# Mutating a nanobody against a Thermoprotei thioredoxin family protein

The target, a thioredoxin family protein from Thermoprotei: MGKPVKVIYVGADWAPFNDKLKRLCQEFAASKGLAFEERNEDFVFLTKYGEKDELGGADIPQVFIGYDDGTVKHVLTKVPIAGASPDFEEARKRLEKALGE

The starting nanobody (VHH): QVQLQESGGGLVQPGGSLRLSCAASGFTPSITAMYWVRQAPEKGLEWVSTIKLKSGKTYYKDSVKGRFTVSRDNAKNTLYLQMNSLKPEDAAQYYCATEDDDDLDSWYRGQGTQVTVSS

Co-folded model of the target and the binder:
């Protein structure tokens, strides 16, 4: 893979936690000197690069790292849930892990 | 102060129907959507449906499309989930929920109501 250059956020305003997860990803990108790219309800992108469920459908939102060689790496599908609550710390950890690989 | 109270759960046979209710109060203008979510034993919290409060647009998890309908009675400030053609996989504790767009730590839900599907 080339070098990471951007965080790609594919979201929708009707998804739970969309604005909060988007802000976390924007802040993460800024902290790492990466660009931030938002795609609103871009199901074509999700079909091509996104994580799929057992039925071949792609959930939203999804988060990716984009590389300067055109590689797109999936990082997250929806904010992780711990018990009945969103786990934004786990989301940040997965972004850090993905960037370090 | 946001308060949510679910009711209407119960025991039904496969193929049966239930209508869940959620009495809601204390919303601020920055609360713009309500959700139905569910939790089965040994499973995480699963999103079921969304209604946008201003537009009234509704959205559904693929596995419930055509079987579940979310609606709202603005006069009573009550959210409903009509569940038809219930399957064993729909059995769960159901919660109505919301979040405040201006408060990153907000997540409001009631105590939930149990839906049991047994043959």
């Amino acid at each position: 893979m080339g070098k990471p250059v951007k965080v790609i956020y594919v979201g929708a305003d009707w998804a739970p936690f969309n604005d909060k997860l988007k802000r976390l990803c924007q802040e993460f990108a800024a902290s790492k000197g990466l660009a931030f790219e938002e795609r609103n309800e871009d199901f074509v992108f999700l079909t091509k690069y996104g994580e799929k469920d057992e039925l071949g459908g792609a959930d939203i939102p999804q988060v990716f790292i984009g590389y300067d060689d055109g590689t797109v790496k999936h990082v997250l599908t929806k904010v992780p849930i711990a018990g009945a609550s969103p786990d934004f710390e786990e989301a940040r950890k997965r972004l850090e892990k993905a960037l370090g690989e | 102060q946001v308060q949510l109270q679910e009711s209407g759960g119960g025991l039904v046979q496969p193929g049966g129907s239930l209508r869940l209710s959620c009495a809601a109060s204390g919303f601020t203008p920055s609360i713009t959507a309500m959700y139905w979510v569910r939790q089965a034993p040994e499973k995480g919290l699963e999103w079921v449906s969304t209604i946008k409060l201003k537009s009234g647009k509704t959205y559904y998890k693929d596995s419930v499309k055509g079987r579940f309908t979310v609606s709202r009675d603005n006069a009573k400030n009550t959210l409903y989930l009509q569940m038809n053609s219930l399957k064993p996989e729909d059995a769960a504790q159901y919660y109505c929920a919301t979040e405040d767009d201006d408060d990153l730590d907000s997540w409001y839900r009631g105590q939930g109501t149990q839906v049991t599907v047994s043959s």

The site comprises the target loop D13–F17, which presents W14, P16 and F17, the charged helix residues D19, K20 and R23, and a second stretch from A84 to F88. The nanobody's CDR1, CDR2 and framework W47 meet the first loop, while CDR3 reaches across target F17, K20 and P86.

Numbering is sequential along each chain, with no antibody scheme applied. Every structure and change in binding here is a computational prediction, unconfirmed by experiment. Each mutant is made from, and compared with, the best design so far, called the incumbent.

## 1. E99→W

In CDR3, E99 lies against target F17, hydrogen bonds to its backbone and forms a salt bridge with target K20. Tryptophan here is predicted to weaken binding, so E99 stays. The mutant cannot be placed reliably on the target. The likely problem is that a bulky, neutral indole can replace neither the charge nor the hydrogen bond acceptors of a carboxylate.

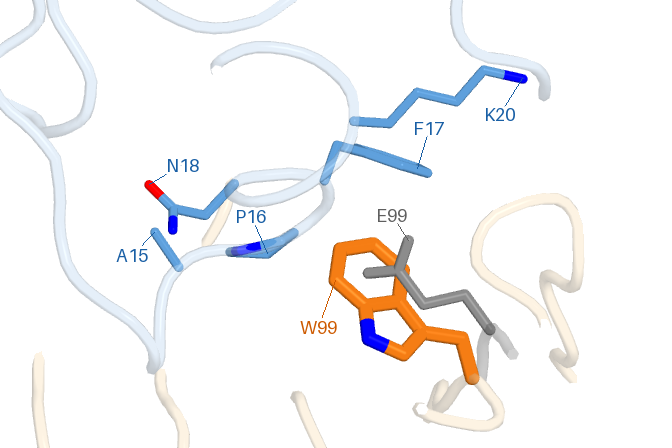
E99→W beside target P16, F17 and K20, with the old side chain gray, the new one orange and target residues blue. Each close-up shows one of several predicted models, with close polar atoms joined by dashes; the text follows the consensus of the predictions, so the two can differ.

## 2. Y35→N

Y35 of CDR1 rests against target P16. The mutant ranks worse and is dropped, and its binding geometry is uncertain. Aromatic faces pair well with proline rings, and the small, polar asparagine probably leaves that surface poorly covered.

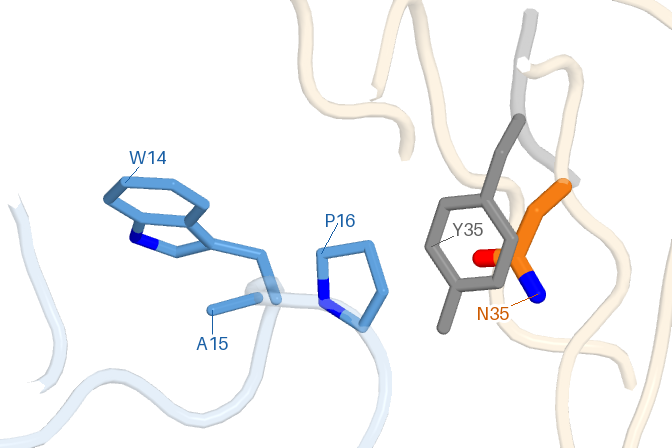
Y35→N with target W14, A15 and P16.

## 3. S55→T

S55 sits in CDR2 and has no consistent contact with the target. Predicted affinity is about unchanged, and the incumbent stands. Threonine makes no lasting contact either, so its extra methyl group presumably has nothing to act on.

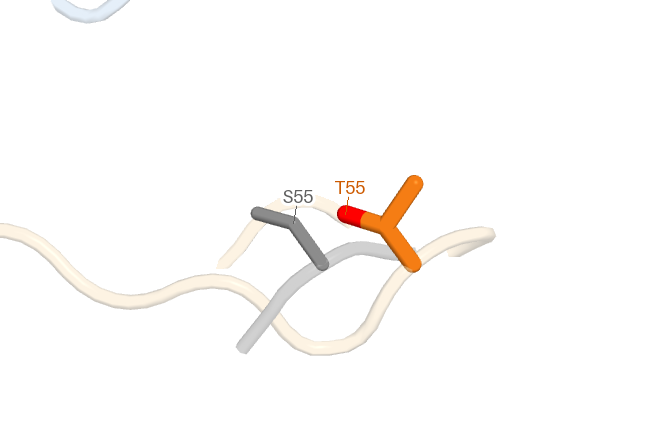
S55→T, with no target residue near enough to be drawn.

## 4. Y35→L + T50→I + W107→I

Y35 covers target P16, T50 in CDR2 touches target W14 and hydrogen bonds to its backbone, and W107 in CDR3 meets target F17 and P86. The combination is disfavored by the calculation and set aside. No dependable complex emerges. Aliphatic side chains preserve hydrophobicity but give up the flat rings and the threonine hydroxyl, and any of those losses could be responsible.

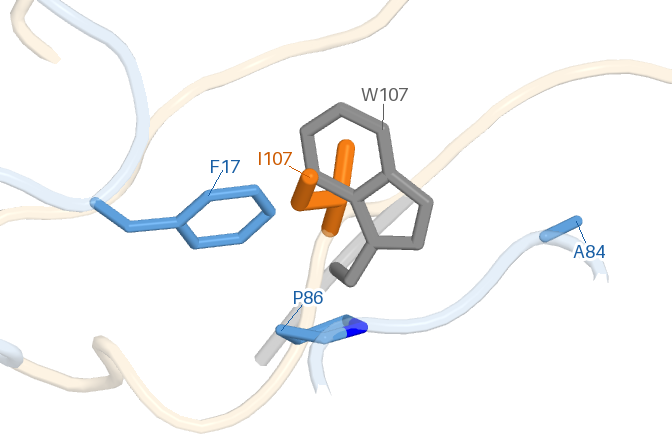
W107→I laid onto the earlier design's pose, with target F17, A84 and P86.

## 5. D103→E

D103 in CDR3 hydrogen bonds to target K20 through its own backbone. This mutant ranks about level with the incumbent and is not adopted. E103 makes the same bond, which plausibly explains the tie, since a main-chain interaction need not depend on side-chain length.

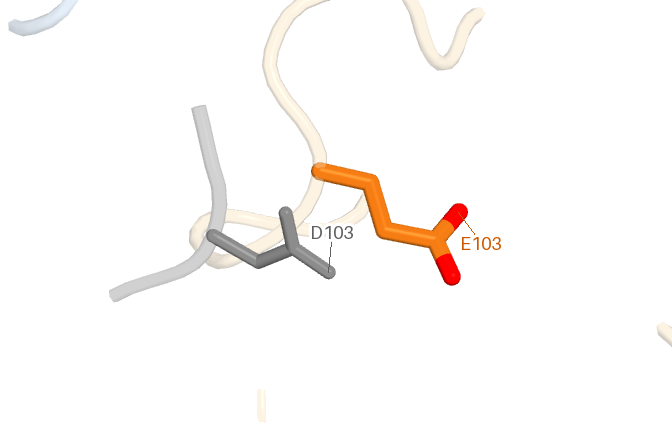
D103→E, with no target residue within drawing range.

## 6. Y59→K + E99→D + S106→A

Y59 in CDR2 leans on target W14, E99 engages target F17 and K20, and S106 in CDR3 hydrogen bonds to that same lysine through both side chain and backbone. Predicted affinity falls, and the starting design remains the incumbent. The new contacts cannot be read with confidence. Aspartate may be too short, alanine lacks the hydroxyl and lysine lacks the ring, but their effects cannot be separated.

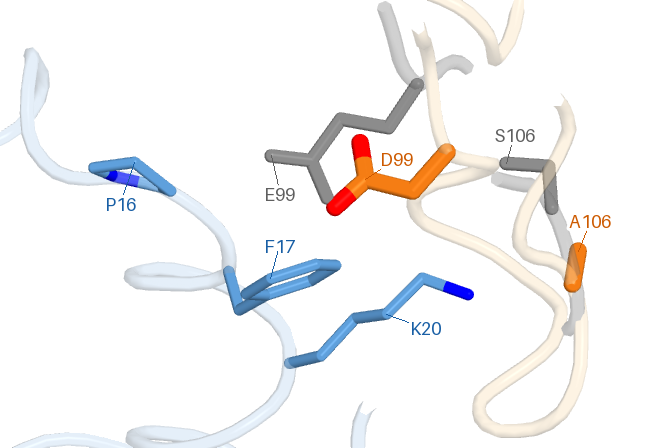
E99→D + S106→A near target P16, F17 and K20.

## 7. D101→E + S106→A + W107→F

All three positions are in CDR3: D101 lies near the like-charged target D19, S106 bonds to target K20, and W107 contacts target F17 and P86. The result is a poorer predicted binder with no well-defined placement, and it is discarded. Losing the S106 hydroxyl is a plausible cause, shared with mutant 6, though neither mutant tests it alone.

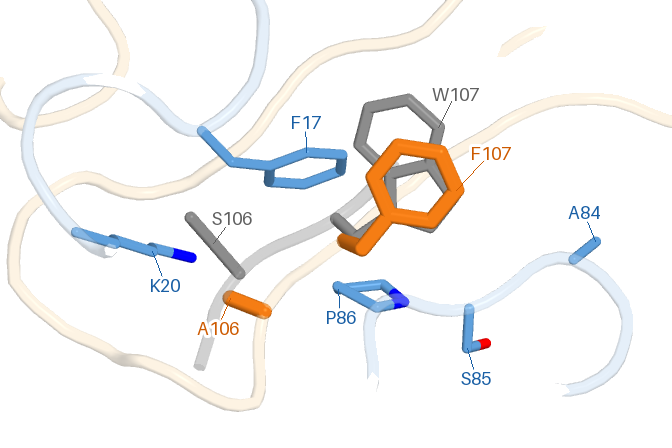
W107→F + S106→A with target F17, K20 and A84–P86.

## 8. Y59→V

Here Y59, which lies against target W14, changes by itself. The calculation has no clear preference, so tyrosine is retained. Valine still touches target W14, suggesting that a smaller hydrophobic group is enough for this contact.

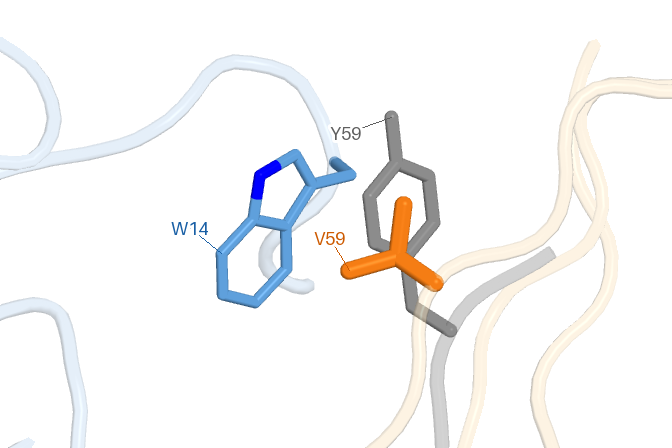
Y59→V next to target W14.

## 9. W107→L

The indole of W107 spans target F17 and P86. Leucine ranks worse and is not kept. The model settles on no trustworthy arrangement, but a reasonable inference is that a branched aliphatic group fits target F17 less well than an aromatic ring does. That would also fit the isoleucine in mutant 4.

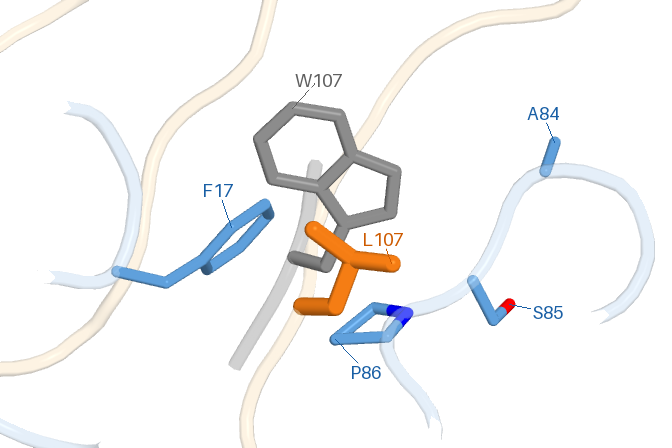
W107→L with target F17, A84, S85 and P86.

## 10. A33→S + D103→E + W107→F

A33 in CDR1 has no regular target contact, D103 bonds to target K20 through its backbone, and W107 touches target F17 and P86. Together these mutations are predicted to strengthen binding, and all three enter the new incumbent.

S33 still lacks a steady partner, E103 keeps the backbone bond, and F107 contacts target F17 but no longer P86. These contacts do not explain the gain, and no single mutation can take the credit. Phenylalanine does at least preserve the aromatic ring that leucine lacks.

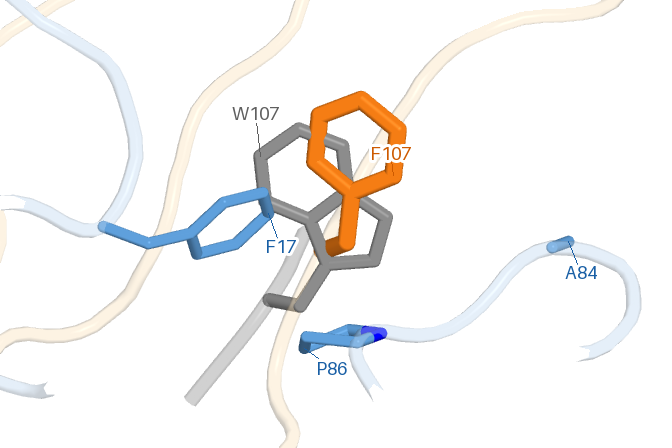
W107→F with target F17, A84 and P86.

## 11. L104→I

In the new incumbent, L104 of CDR3 nestles against target K20 and F88. Its isomer is disfavored by the calculation, so leucine stays. I104 keeps the contact with target K20 but loses F88. Moving the branch closer to the backbone probably puts the side chain's bulk where it cannot meet that ring.

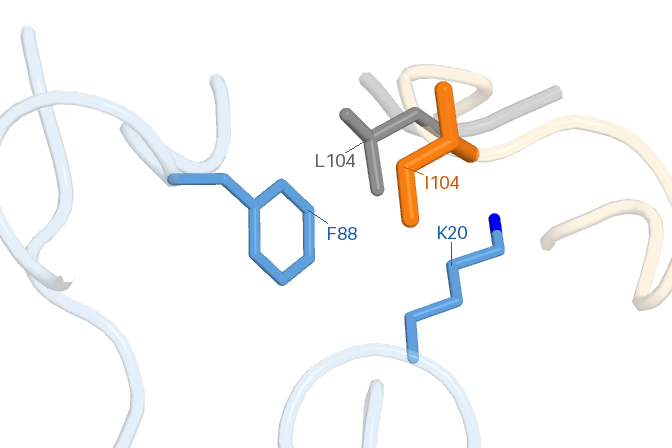
L104→I with target K20 and F88.

## 12. D105→M

D105 in CDR3 only grazes target S85, P86 and F88. Predicted affinity falls sharply, and the mutation is rejected. With no reliable complex to inspect, the reason is open, and such light contacts hardly account for so large a loss. A short polar residue may support the loop's shape, or methionine may be too long for the space.

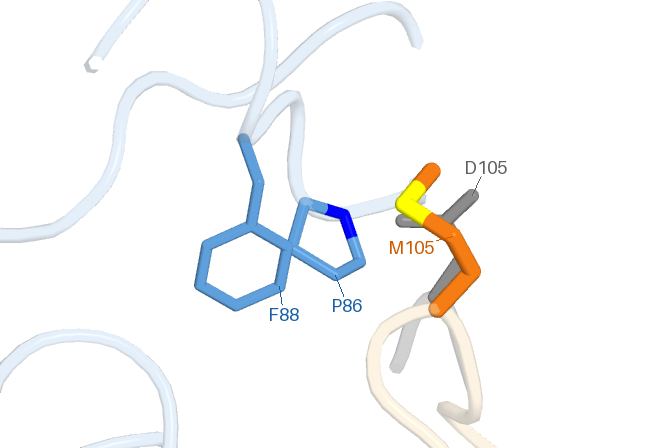
D105→M near target P86 and F88.

## 13. L104→E

L104 offers a nonpolar surface to target K20 and F88. With glutamate, the nanobody is a far poorer predicted binder, and the incumbent holds. Its position on the target becomes uncertain. Although an acid could in principle pair with target K20 or R23, this spot seems to need hydrophobic packing, and partly burying a carboxylate in an already acidic loop is probably costly.

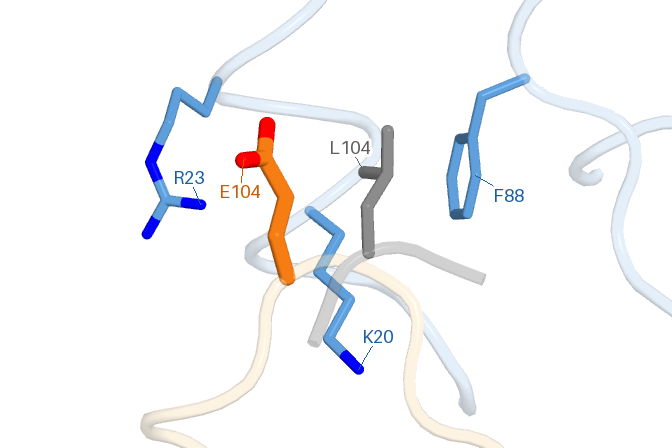
L104→E with target K20, R23 and F88.

## 14. D101→E

In the incumbent, D101 makes only glancing contact with target K20 and R23. The mutant ranks better, and E101 is carried forward. What stands out in its model is proximity to the like-charged target D19, which does not explain a gain. The extra methylene may give the carboxylate better reach toward the helix's basic residues.

Both D101→E and W107→F are now in the incumbent, which adds to the suspicion on S106→A in mutant 7, although the backgrounds differ.

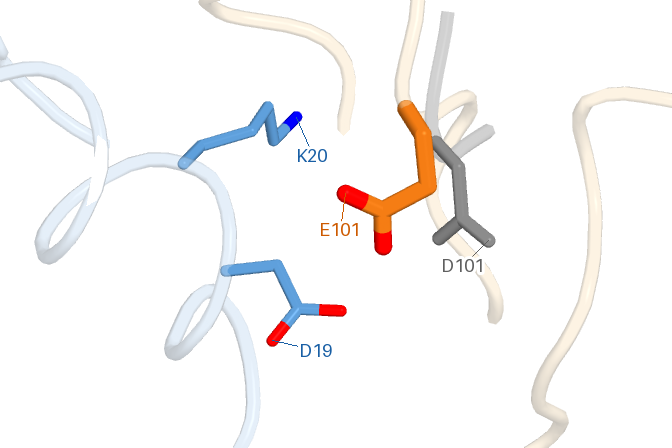
D101→E beside target D19 and K20.

## 15. Y35→K

Y35 still sits against target P16. Lysine is predicted to weaken binding greatly, so tyrosine remains. No convincing bound arrangement is found. As with asparagine, the ring over the proline is gone, and placing a charge against this nonpolar patch probably carries a further cost.

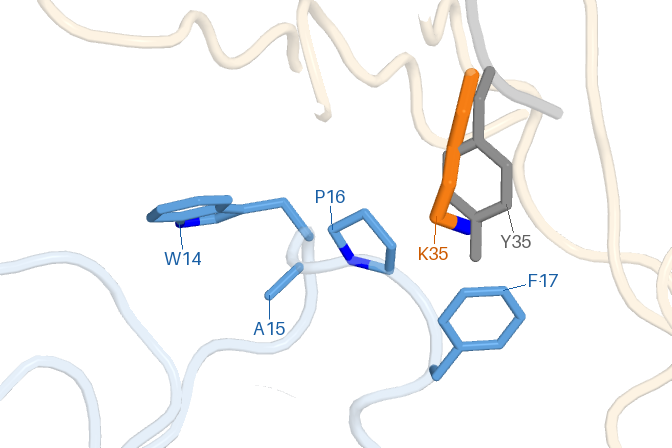
Y35→K with target W14, A15, P16 and F17.

## 16. D105→N

D105 now brushes target K20, S85, P86 and F88. Predicted affinity rises with the amide, and this mutant becomes the incumbent. N105 settles against target P86 and hydrogen bonds to the backbone of target F88. Elsewhere, nanobody K52 gains a packing contact with target D13.

Unlike methionine, asparagine keeps aspartate's size and polarity. It also drops the charge and adds a hydrogen bond donor, which likely lets it sit closer to the target backbone.

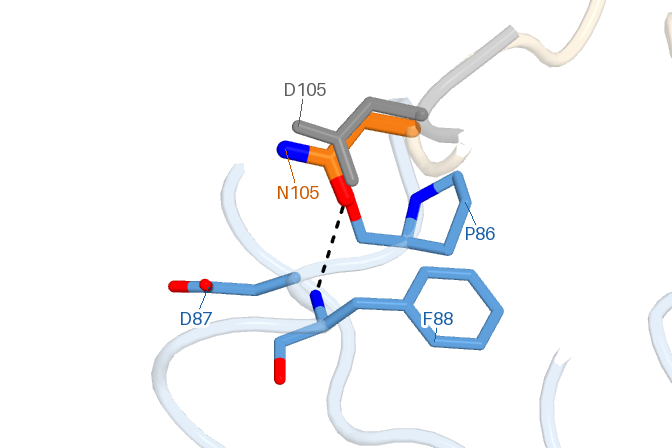
D105→N with target P86, D87 and F88.

## 17. F107→W

F107 contacts target F17, and this mutation restores the starting residue. The two designs rank about the same, so F107 stays. W107 touches target P16 as well as F17, without an evident benefit. Either aromatic ring appears to serve, which cautions against crediting W107→F alone for the gain in mutant 10.

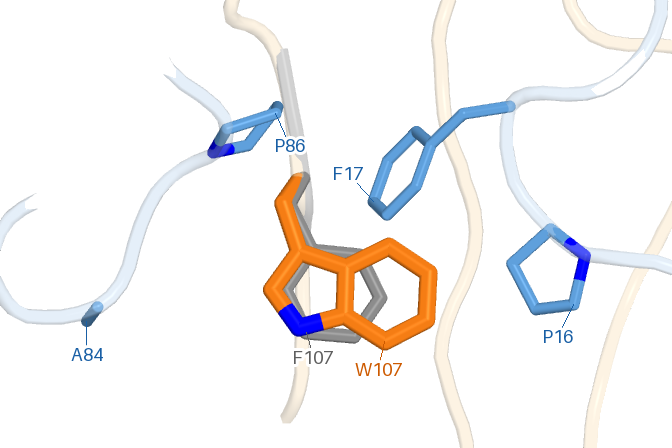
F107→W with target P16, F17, A84 and P86.

## The resulting design

The best design overall is mutant 16: QVQLQESGGGLVQPGGSLRLSCAASGFTPSITSMYWVRQAPEKGLEWVSTIKLKSGKTYYKDSVKGRFTVSRDNAKNTLYLQMNSLKPEDAAQYYCATEDEDELNSFYRGQGTQVTVSS

It carries A33→S + D101→E + D103→E + D105→N + W107→F and ranks far better than the start, with a confidently predicted interface. In this model E101 forms a salt bridge and a backbone hydrogen bond with target R23, while remaining near target D19.

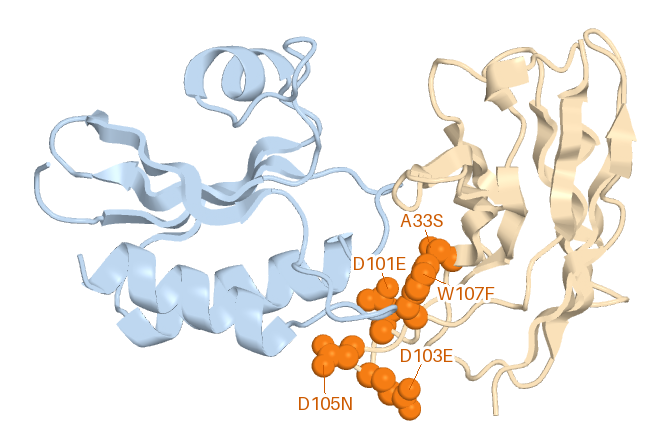
The whole final complex, with the target pale blue, the nanobody pale orange and side chains that differ from the start as orange spheres.

## What this target wants from a binder

The predictions favor aromatic cover for the target's W14–F17 stretch: tyrosine at binder position 35 against P16, and phenylalanine or tryptophan at 107 against F17. Binder W47, T50 and K52 also hold this loop, though none is tested alone. Position 59 accepts valine as well as tyrosine.

Target K20 is the polar hub, met by binder E99, the S106 hydroxyl and the CDR3 backbone. The calculation favors keeping both side chains, with the evidence for S106 coming only from combined mutations. Nearby, it prefers glutamate at 101 within reach of target R23, leucine at 104 against target K20 and F88, and asparagine at 105 beside target P86 and F88.

The changes to avoid, by these predictions, are a small polar or charged residue at 35, a bulky neutral one at 99, an aliphatic one at 107, altered branching or an acid at 104, and a long hydrophobic side chain at 105.